Q: The target is the beta-barrel assembly-enhancing protease of Burkholderia cepacia, possibly just one domain.

Target: MLQEALREQYSWVNTPAARFPETDFVCHPLDLPPPSAEAAEWFDLALSKSRGQEQEMAYVEAATRGHWRAAARLASAALDDEDWEAAQPVIAWLLKHQIPSGYAKLAELLAATSAYDGAPVAESTQSMVTSLRWRAAQLGDPVALAEMSRHFARQGRTELAADLLACAQRQNPDIR

Starting binder: MKRKKLTKKELLKVLYDLLKAFLKDDDFKEFWSSFDPETREYWIEVFKKMFGEDFDPEFFERR

Here is the predicted structure of the unmutated complex.
Amino acid sequence: MLQEALREQYSWVNTPAARFPETDFVCHPLDLPPPSAEAAEWFDLALSKSRGQEQEMAYVEAATRGHWRAAARLASAALDDEDWEAAQPVIAWLLKHQIPSGYAKLAELLAATSAYDGAPVAESTQSMVTSLRWRAAQLGDPVALAEMSRHFARQGRTELAADLLACAQRQNPDIR
Amino acid sequence: MKRKKLTKKELLKVLYDLLKAFLKDDDFKEFWSSFDPETREYWIEVFKKMFGEDFDPEFFERR
Repeated sequence: MLQEALREQYSWVNTPAARFPETDFVCHPLDLPPPSAEAAEWFDLALSKSRGQEQEMAYVEAATRGHWRAAARLASAALDDEDWEAAQPVIAWLLKHQIPSGYAKLAELLAATSAYDGAPVAESTQSMVTSLRWRAAQLGDPVALAEMSRHFARQGRTELAADLLACAQRQNPDIR
Repeated sequence: MKRKKLTKKELLKVLYDLLKAFLKDDDFKEFWSSFDPETREYWIEVFKKMFGEDFDPEFFERR
């Protein structure tokens, strides 16, 4: 039922990747079940800690209870540290549960793999990375929305960029 | 905590395993086919070159 609804909602994603940026944008903020009270308590504890092992453990406790934002933060931290083996199972979990940020994290891994030894990223890889981020953004992922806002701003699409950023800031006002 | 820095091959293995799992799910197999052929061929060739015998070309090339 949920898989089917998500599949129907995302039917336009099956169009050629080059056409995604030209689709009119409508802000669909994330509409995912809220975390359990216990998961939220672990997430709040993690937010109160500085970066380190205690914060990571608290994010793990929240994520194992289904807190997708905790999982997304774990994936980001692992990717930032170039700890790809730690990132992989978290990204897989996000993708398995169809969490929009999973597509954005897969894009980050794809980009990191392509640029690993400093080589220029191929145009074909850039296209795939952009399409994954755009899919996450259209599904409401606030980080992906901000990333795509910057992407379209660089192309001179200032009105679309503003709409995307506004959609992201509606969910997280600290996003720039 | 000890963090192991991966070789490029190990990093590509992480990516390969994710893409392979992702593409096996019927809900997502249309995702791969939505990319232009040049993008698909580029990544197929990257994996063929890196993994040789361990690469399953039929799964990717049909999608």

A: Every structure and binding effect described here is a computational prediction, not a measurement.

Q: How does replacing binder threonine 39 with glutamate compare with the start?

A: It is predicted to bind more tightly and becomes the current lead. The start has no reliable placement on the target. Glu39, in helix 3, forms a salt bridge with target Arg19, hydrogen-bonds to Ser127 and rests against Ser124 and Met128. Its added reach and charge probably help settle the binder.

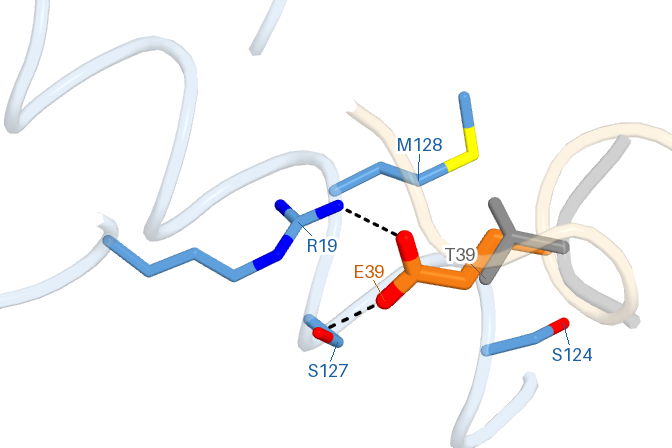
Threonine 39 to glutamate near target Arg19, Ser127 and Met128, with the old side chain gray, the new orange and target residues blue. Throughout, dashed lines are the polar contacts of just the one model drawn; the discussion ignores those that don't recur across predictions.

Q: Should I worry about leucine 11 to threonine?

A: Yes, predicted binding is far worse, so Leu11 stays. From helix 1 it nestles against target Trp84, Thr113 and Tyr116. Smaller, polar threonine probably cannot fill that space, and the model no longer places the binder reliably.

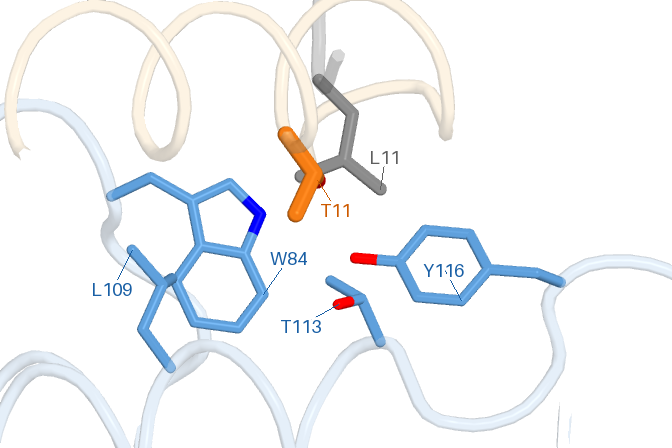
Leucine 11 to threonine near target Trp84, Thr113 and Tyr116.

Q: What do aspartate 17 to asparagine and aspartate 36 to valine do together?

A: Predicted binding weakens, and both are dropped. Asp17 in helix 1 only grazes target Gln88, as loop residue Asp36 does target Arg19. Such faint contacts hardly explain why the placement becomes uncertain.

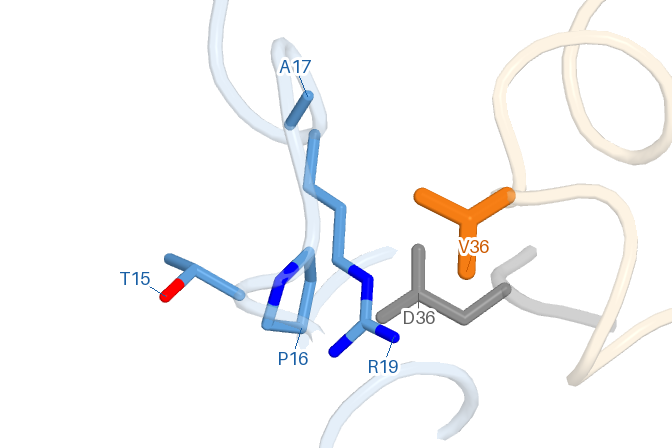
Aspartate 36 to valine near target Pro16 and Arg19.

Q: How does a design with leucine 6 to glycine and tyrosine 42 to aspartate compare?

A: It is predicted to bind more tightly and becomes the current lead. Loop residue Leu6 lay against target Trp84 and Glu85; Gly6 instead makes backbone hydrogen bonds to target Glu82 and Tyr116, perhaps because it lets the loop approach closely. In helix 3, Tyr42 touched target Ala122, while Asp42 skims Ser124. The binder repositions, and its Lys5 and Lys8 pair with target Glu82 and Asp117. Neither replacement can be credited alone.

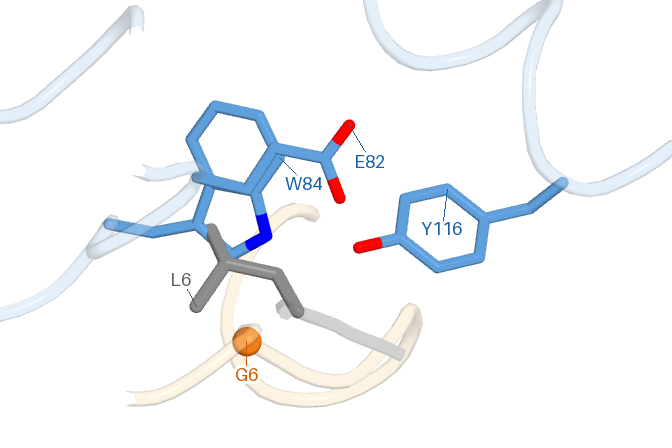
Leucine 6 to glycine near target Glu82, Trp84 and Tyr116, with the old binder overlaid on the new pose.

Q: Should I expect help or harm from glutamate 10 to phenylalanine with tryptophan 43 to valine?

A: Harm: predicted binding falls sharply, and neither is kept. Glu10 in helix 1 sat near the like-charged target Glu85, and Trp43 in helix 3 covered target Met128. No dependable pose remains. Losing the large ring may outweigh any relief of repulsion, though Phe10 could also be responsible.

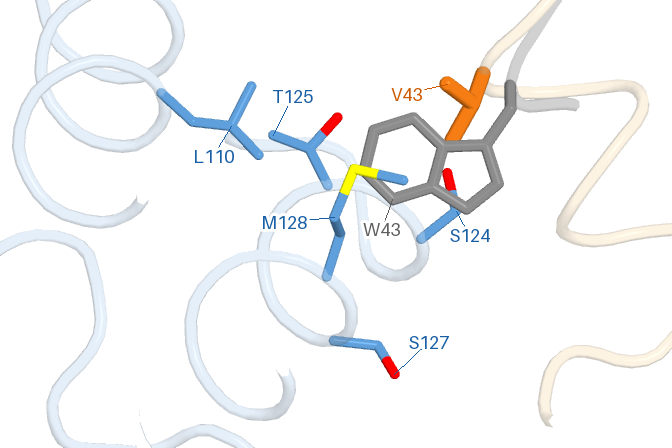
Tryptophan 43 to valine near target Leu110 and Met128.

Q: What consequence does phenylalanine 31 to tryptophan have?

A: Predicted binding strengthens, making this the current lead. Phe31 in helix 2 touched target Ser131; the broader tryptophan also reaches Met128, Leu132 and Arg135, probably burying more surface. Elsewhere, binder Arg3 gains salt bridges to target Glu56 and Asp83.

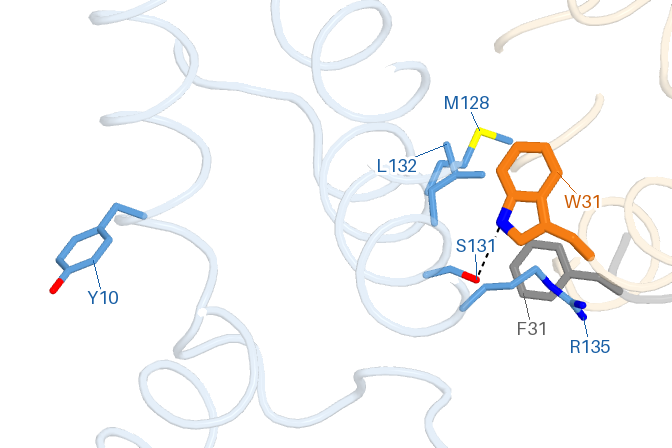
Phenylalanine 31 to tryptophan near target Met128, Ser131, Leu132 and Arg135.

Q: How does lysine 5 to glycine with leucine 15 to aspartate compare?

A: It is predicted to bind far more weakly and is discarded. Loop residue Lys5 lay against target Glu82, and Leu15 in helix 1 against target Leu110. The placement becomes unreliable, plausibly because one replacement removes a helpful charge and the other pushes a charge onto a nonpolar surface.

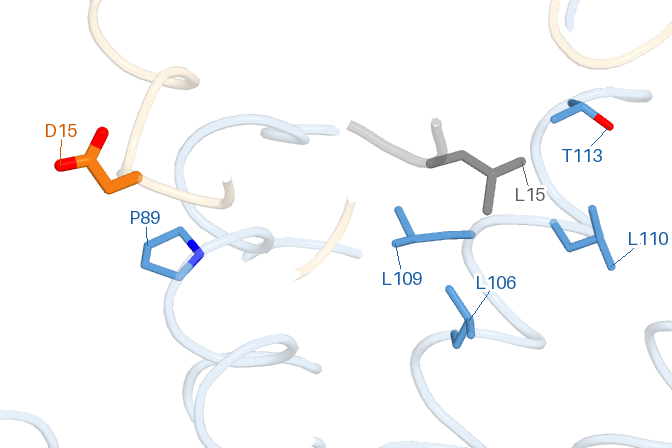
Leucine 15 to aspartate near target Leu109 and Leu110, overlaid on the earlier pose.

Q: Is there reason to worry about lysine 5 to phenylalanine, leucine 11 to glutamate and leucine 15 to isoleucine together?

A: Yes, predicted binding is much worse, and none is kept. No convincing pose preserves the contacts of Lys5 with target Glu82 or Leu15 with target Leu110. Leu11 was enclosed by target Trp84, Leu109, Ala112, Thr113 and Tyr116, so burying glutamate there is a likely cause, though not an isolated one.

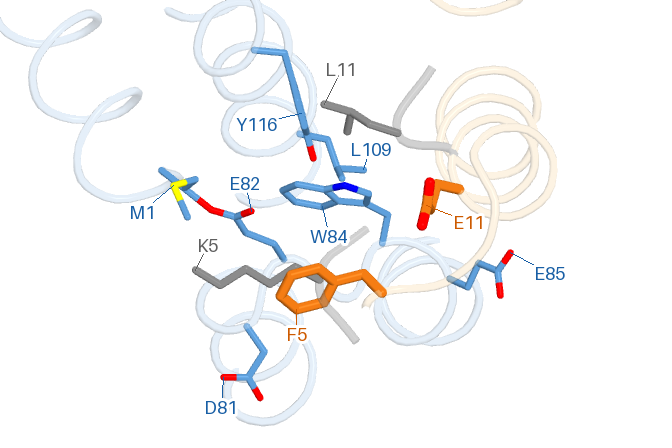
Leucine 11 to glutamate and lysine 5 to phenylalanine near target Glu82, Trp84 and Tyr116, overlaid on the earlier pose.

Q: What does tryptophan 31 to isoleucine do?

A: Predicted binding weakens, so Trp31 stays. Isoleucine keeps target Arg135 but loses Met128, Ser131 and Leu132, suggesting that ring size matters. The binder shifts, and a new salt bridge from its Glu38 to target Arg19 does not compensate.

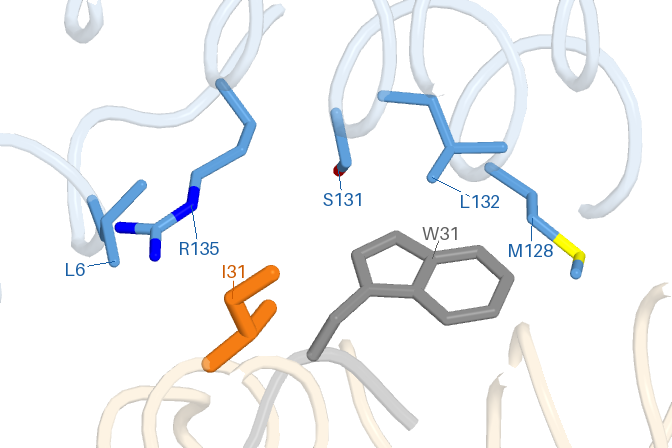
Tryptophan 31 to isoleucine near target Met128, Leu132 and Arg135.

Q: How does glycine 6 to lysine compare with the current lead?

A: It is predicted to bind far more weakly, so Gly6 stays. The modelled pose loses its certainty. The backbone hydrogen bonds to target Glu82 and Tyr116 may require a closeness or loop shape that a side chain prevents.

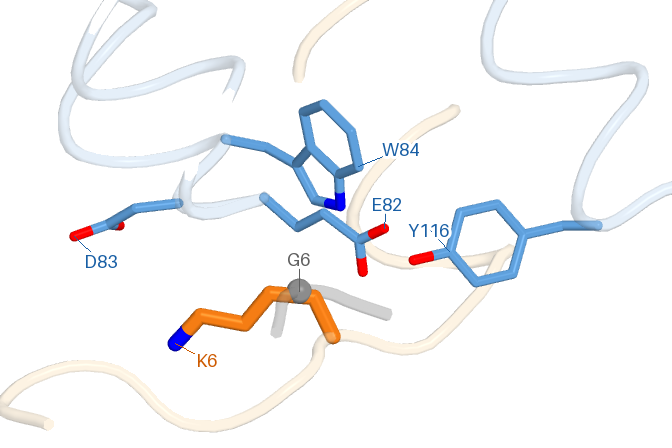
Glycine 6 to lysine near target Glu82 and Tyr116.

Q: Would threonine 7 to tryptophan with phenylalanine 22 to tryptophan help or hurt?

A: They hurt predicted binding badly and are dropped. Loop residue Thr7 made a backbone hydrogen bond with target Trp84, and Phe22 in helix 1 leaned on target Leu95. Either bulky replacement might crowd the interface, but with no trustworthy pose that is a guess.

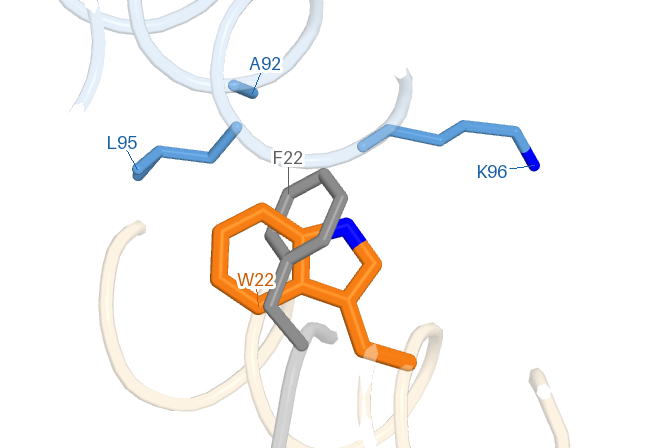
Phenylalanine 22 to tryptophan near target Ala92, Leu95 and Lys96.

Q: What follows from leucine 12 to arginine, leucine 15 to phenylalanine and glutamate 30 to aspartate?

A: Predicted binding weakens, and the current lead stands. In helix 1, Arg12 brushes target Thr113, as leucine did, plus Asp117. Phe15 extends from target Leu110 to Leu106 and Leu109. Position 30 in helix 2 makes no lasting contact either way. These contacts do not explain the decline.

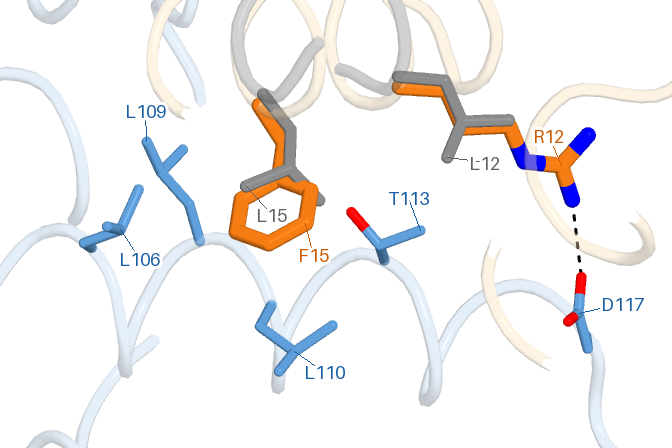
Leucine 15 to phenylalanine and leucine 12 to arginine near target Leu106, Leu109, Leu110 and Asp117.

Q: How does arginine 3 to lysine with phenylalanine 35 to leucine compare?

A: It is predicted to bind more weakly, so both loop replacements are dropped. Lys3 keeps the charge but loses the salt bridges to target Glu56 and Asp83. Phe35 rested on target Ser131, whereas Leu35 merely grazes Ser124 and Thr125. The binder moves, and its Trp31 and Trp43 lose packing, which may contribute.

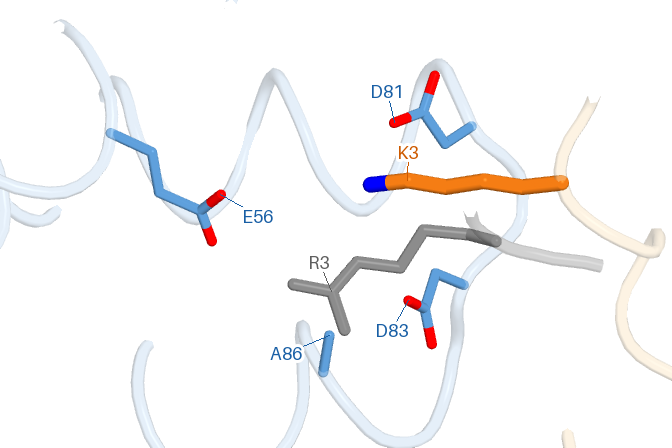
Arginine 3 to lysine near target Glu56 and Asp83.

Q: Are glutamate 10 to arginine and valine 14 to isoleucine a risk or a benefit?

A: Predicted binding worsens, and neither is kept. Arg10 turns repulsion from target Glu85 into a salt bridge, and Ile14 in helix 1 adds target Glu85 to valine's contacts with Trp84 and Gln88. However, binder Arg3 loses its salt bridges and Lys5 its packing against target Glu82, possibly outweighing the gains.

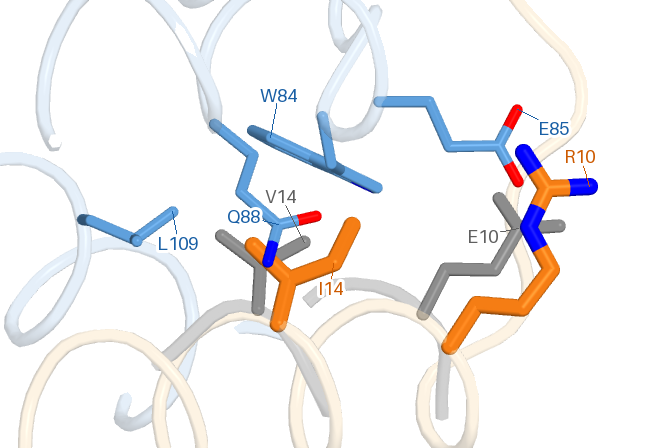
Valine 14 to isoleucine and glutamate 10 to arginine near target Trp84, Glu85 and Gln88.

Q: What is the effect of glutamate 39 to aspartate with tryptophan 43 to phenylalanine?

A: Predicted binding strengthens, and this becomes the current lead. Glu39 by now only skims target Arg19 and Ser127, and Asp39 is similarly loose near Ser124 and Met128. Phe43 keeps target Met128 and adds Leu110, which binder Trp31 also reaches while leaving Ser131. Better nonpolar packing is plausible, but the replacements are not separated.

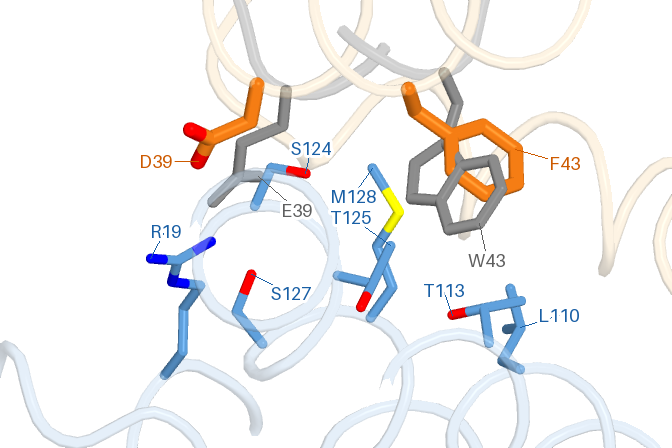
Tryptophan 43 to phenylalanine and glutamate 39 to aspartate near target Leu110, Ser124 and Met128.

Q: How does a design with glutamate 10 to threonine, aspartate 25 to leucine and aspartate 27 to serine compare?

A: It is predicted to bind far more tightly and becomes the current lead. Thr10 removes the repulsion and fits against target Trp84 and Glu85. Loop residue Asp25 had no stable partner, while Leu25 meets target Leu95 and Lys96. In helix 2, Asp27 grazed target Tyr103 and Arg135; Ser27 hydrogen-bonds to Tyr103 and the Leu95 backbone. The binder resettles, bringing its Leu19 and Phe22 onto target Leu106. All three replacements may contribute.

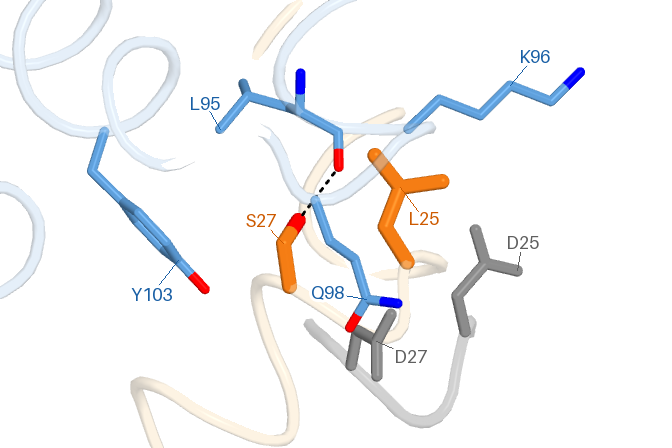
Aspartate 27 to serine and aspartate 25 to leucine near target Leu95, Lys96 and Tyr103, with the old binder overlaid on the new pose.

Q: Should I worry about leucine 19 to phenylalanine?

A: Yes, predicted binding is far worse, so Leu19 stays. In helix 1, phenylalanine keeps target Leu106 and adds Met128, but binder Lys5 loses its salt bridge to target Glu82, and Leu25 loses target Lys96. The ring may disturb the fit, though the contacts only partly explain so large a drop.

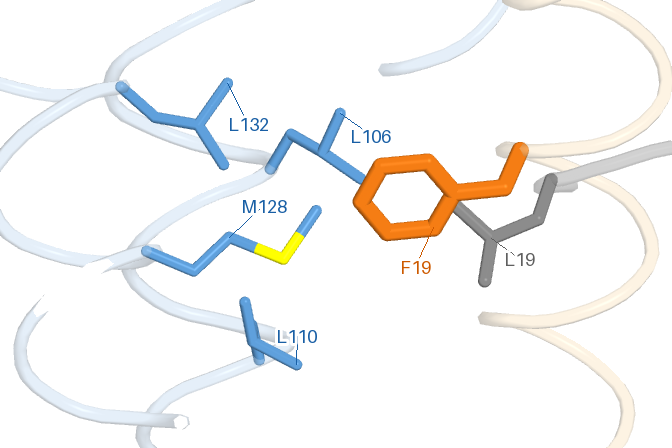
Leucine 19 to phenylalanine near target Leu106 and Met128.

Q: Which design is best overall?

A: The current lead, carrying Gly6, Thr10, Leu25, Ser27, Trp31, Asp39, Asp42 and Phe43. It is predicted to bind far better than the start, with a confidently modelled interface.

Final binder: MKRKKGTKKTLLKVLYDLLKAFLKLDSFKEWWSSFDPEDREDFIEVFKKMFGEDFDPEFFERR

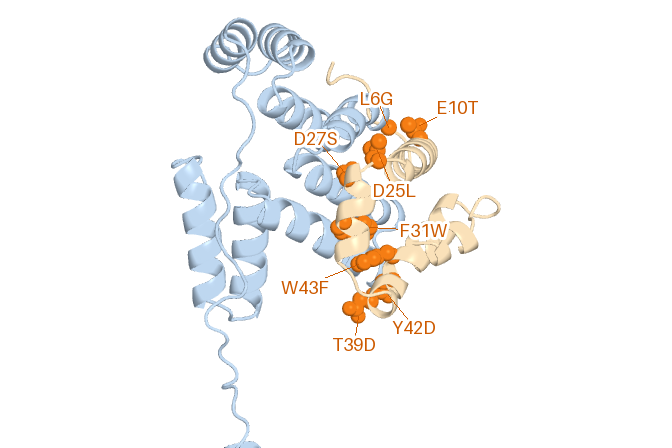
The final complex, with the target pale blue, the binder pale orange and side chains differing from the start as orange spheres.

Q: What does this target want from a binder?

A: The predictions favor a closely fitted nonpolar face on helix 1: Leu11 against target Trp84 and Tyr116, Leu15 against Leu109 and Leu110, and Leu18, Leu19 and Phe22 around Leu106. They also favor aromatic binder residues at 31 and 43 over target Met128, with tryptophan best among those tried at 31.

At the edges, they favor binder Gly6 for backbone hydrogen bonds, and Lys5 and Lys8 facing target Glu82 and Asp117. As a group, uncharged Thr10, nonpolar Leu25 and small, polar Ser27 are preferred to the original acidic residues.

They disfavor polar residues at binder position 11, lysine at 6, phenylalanine at 19 and a smaller side chain at 31. An added contact is no guarantee of better predicted binding, especially when others are lost elsewhere.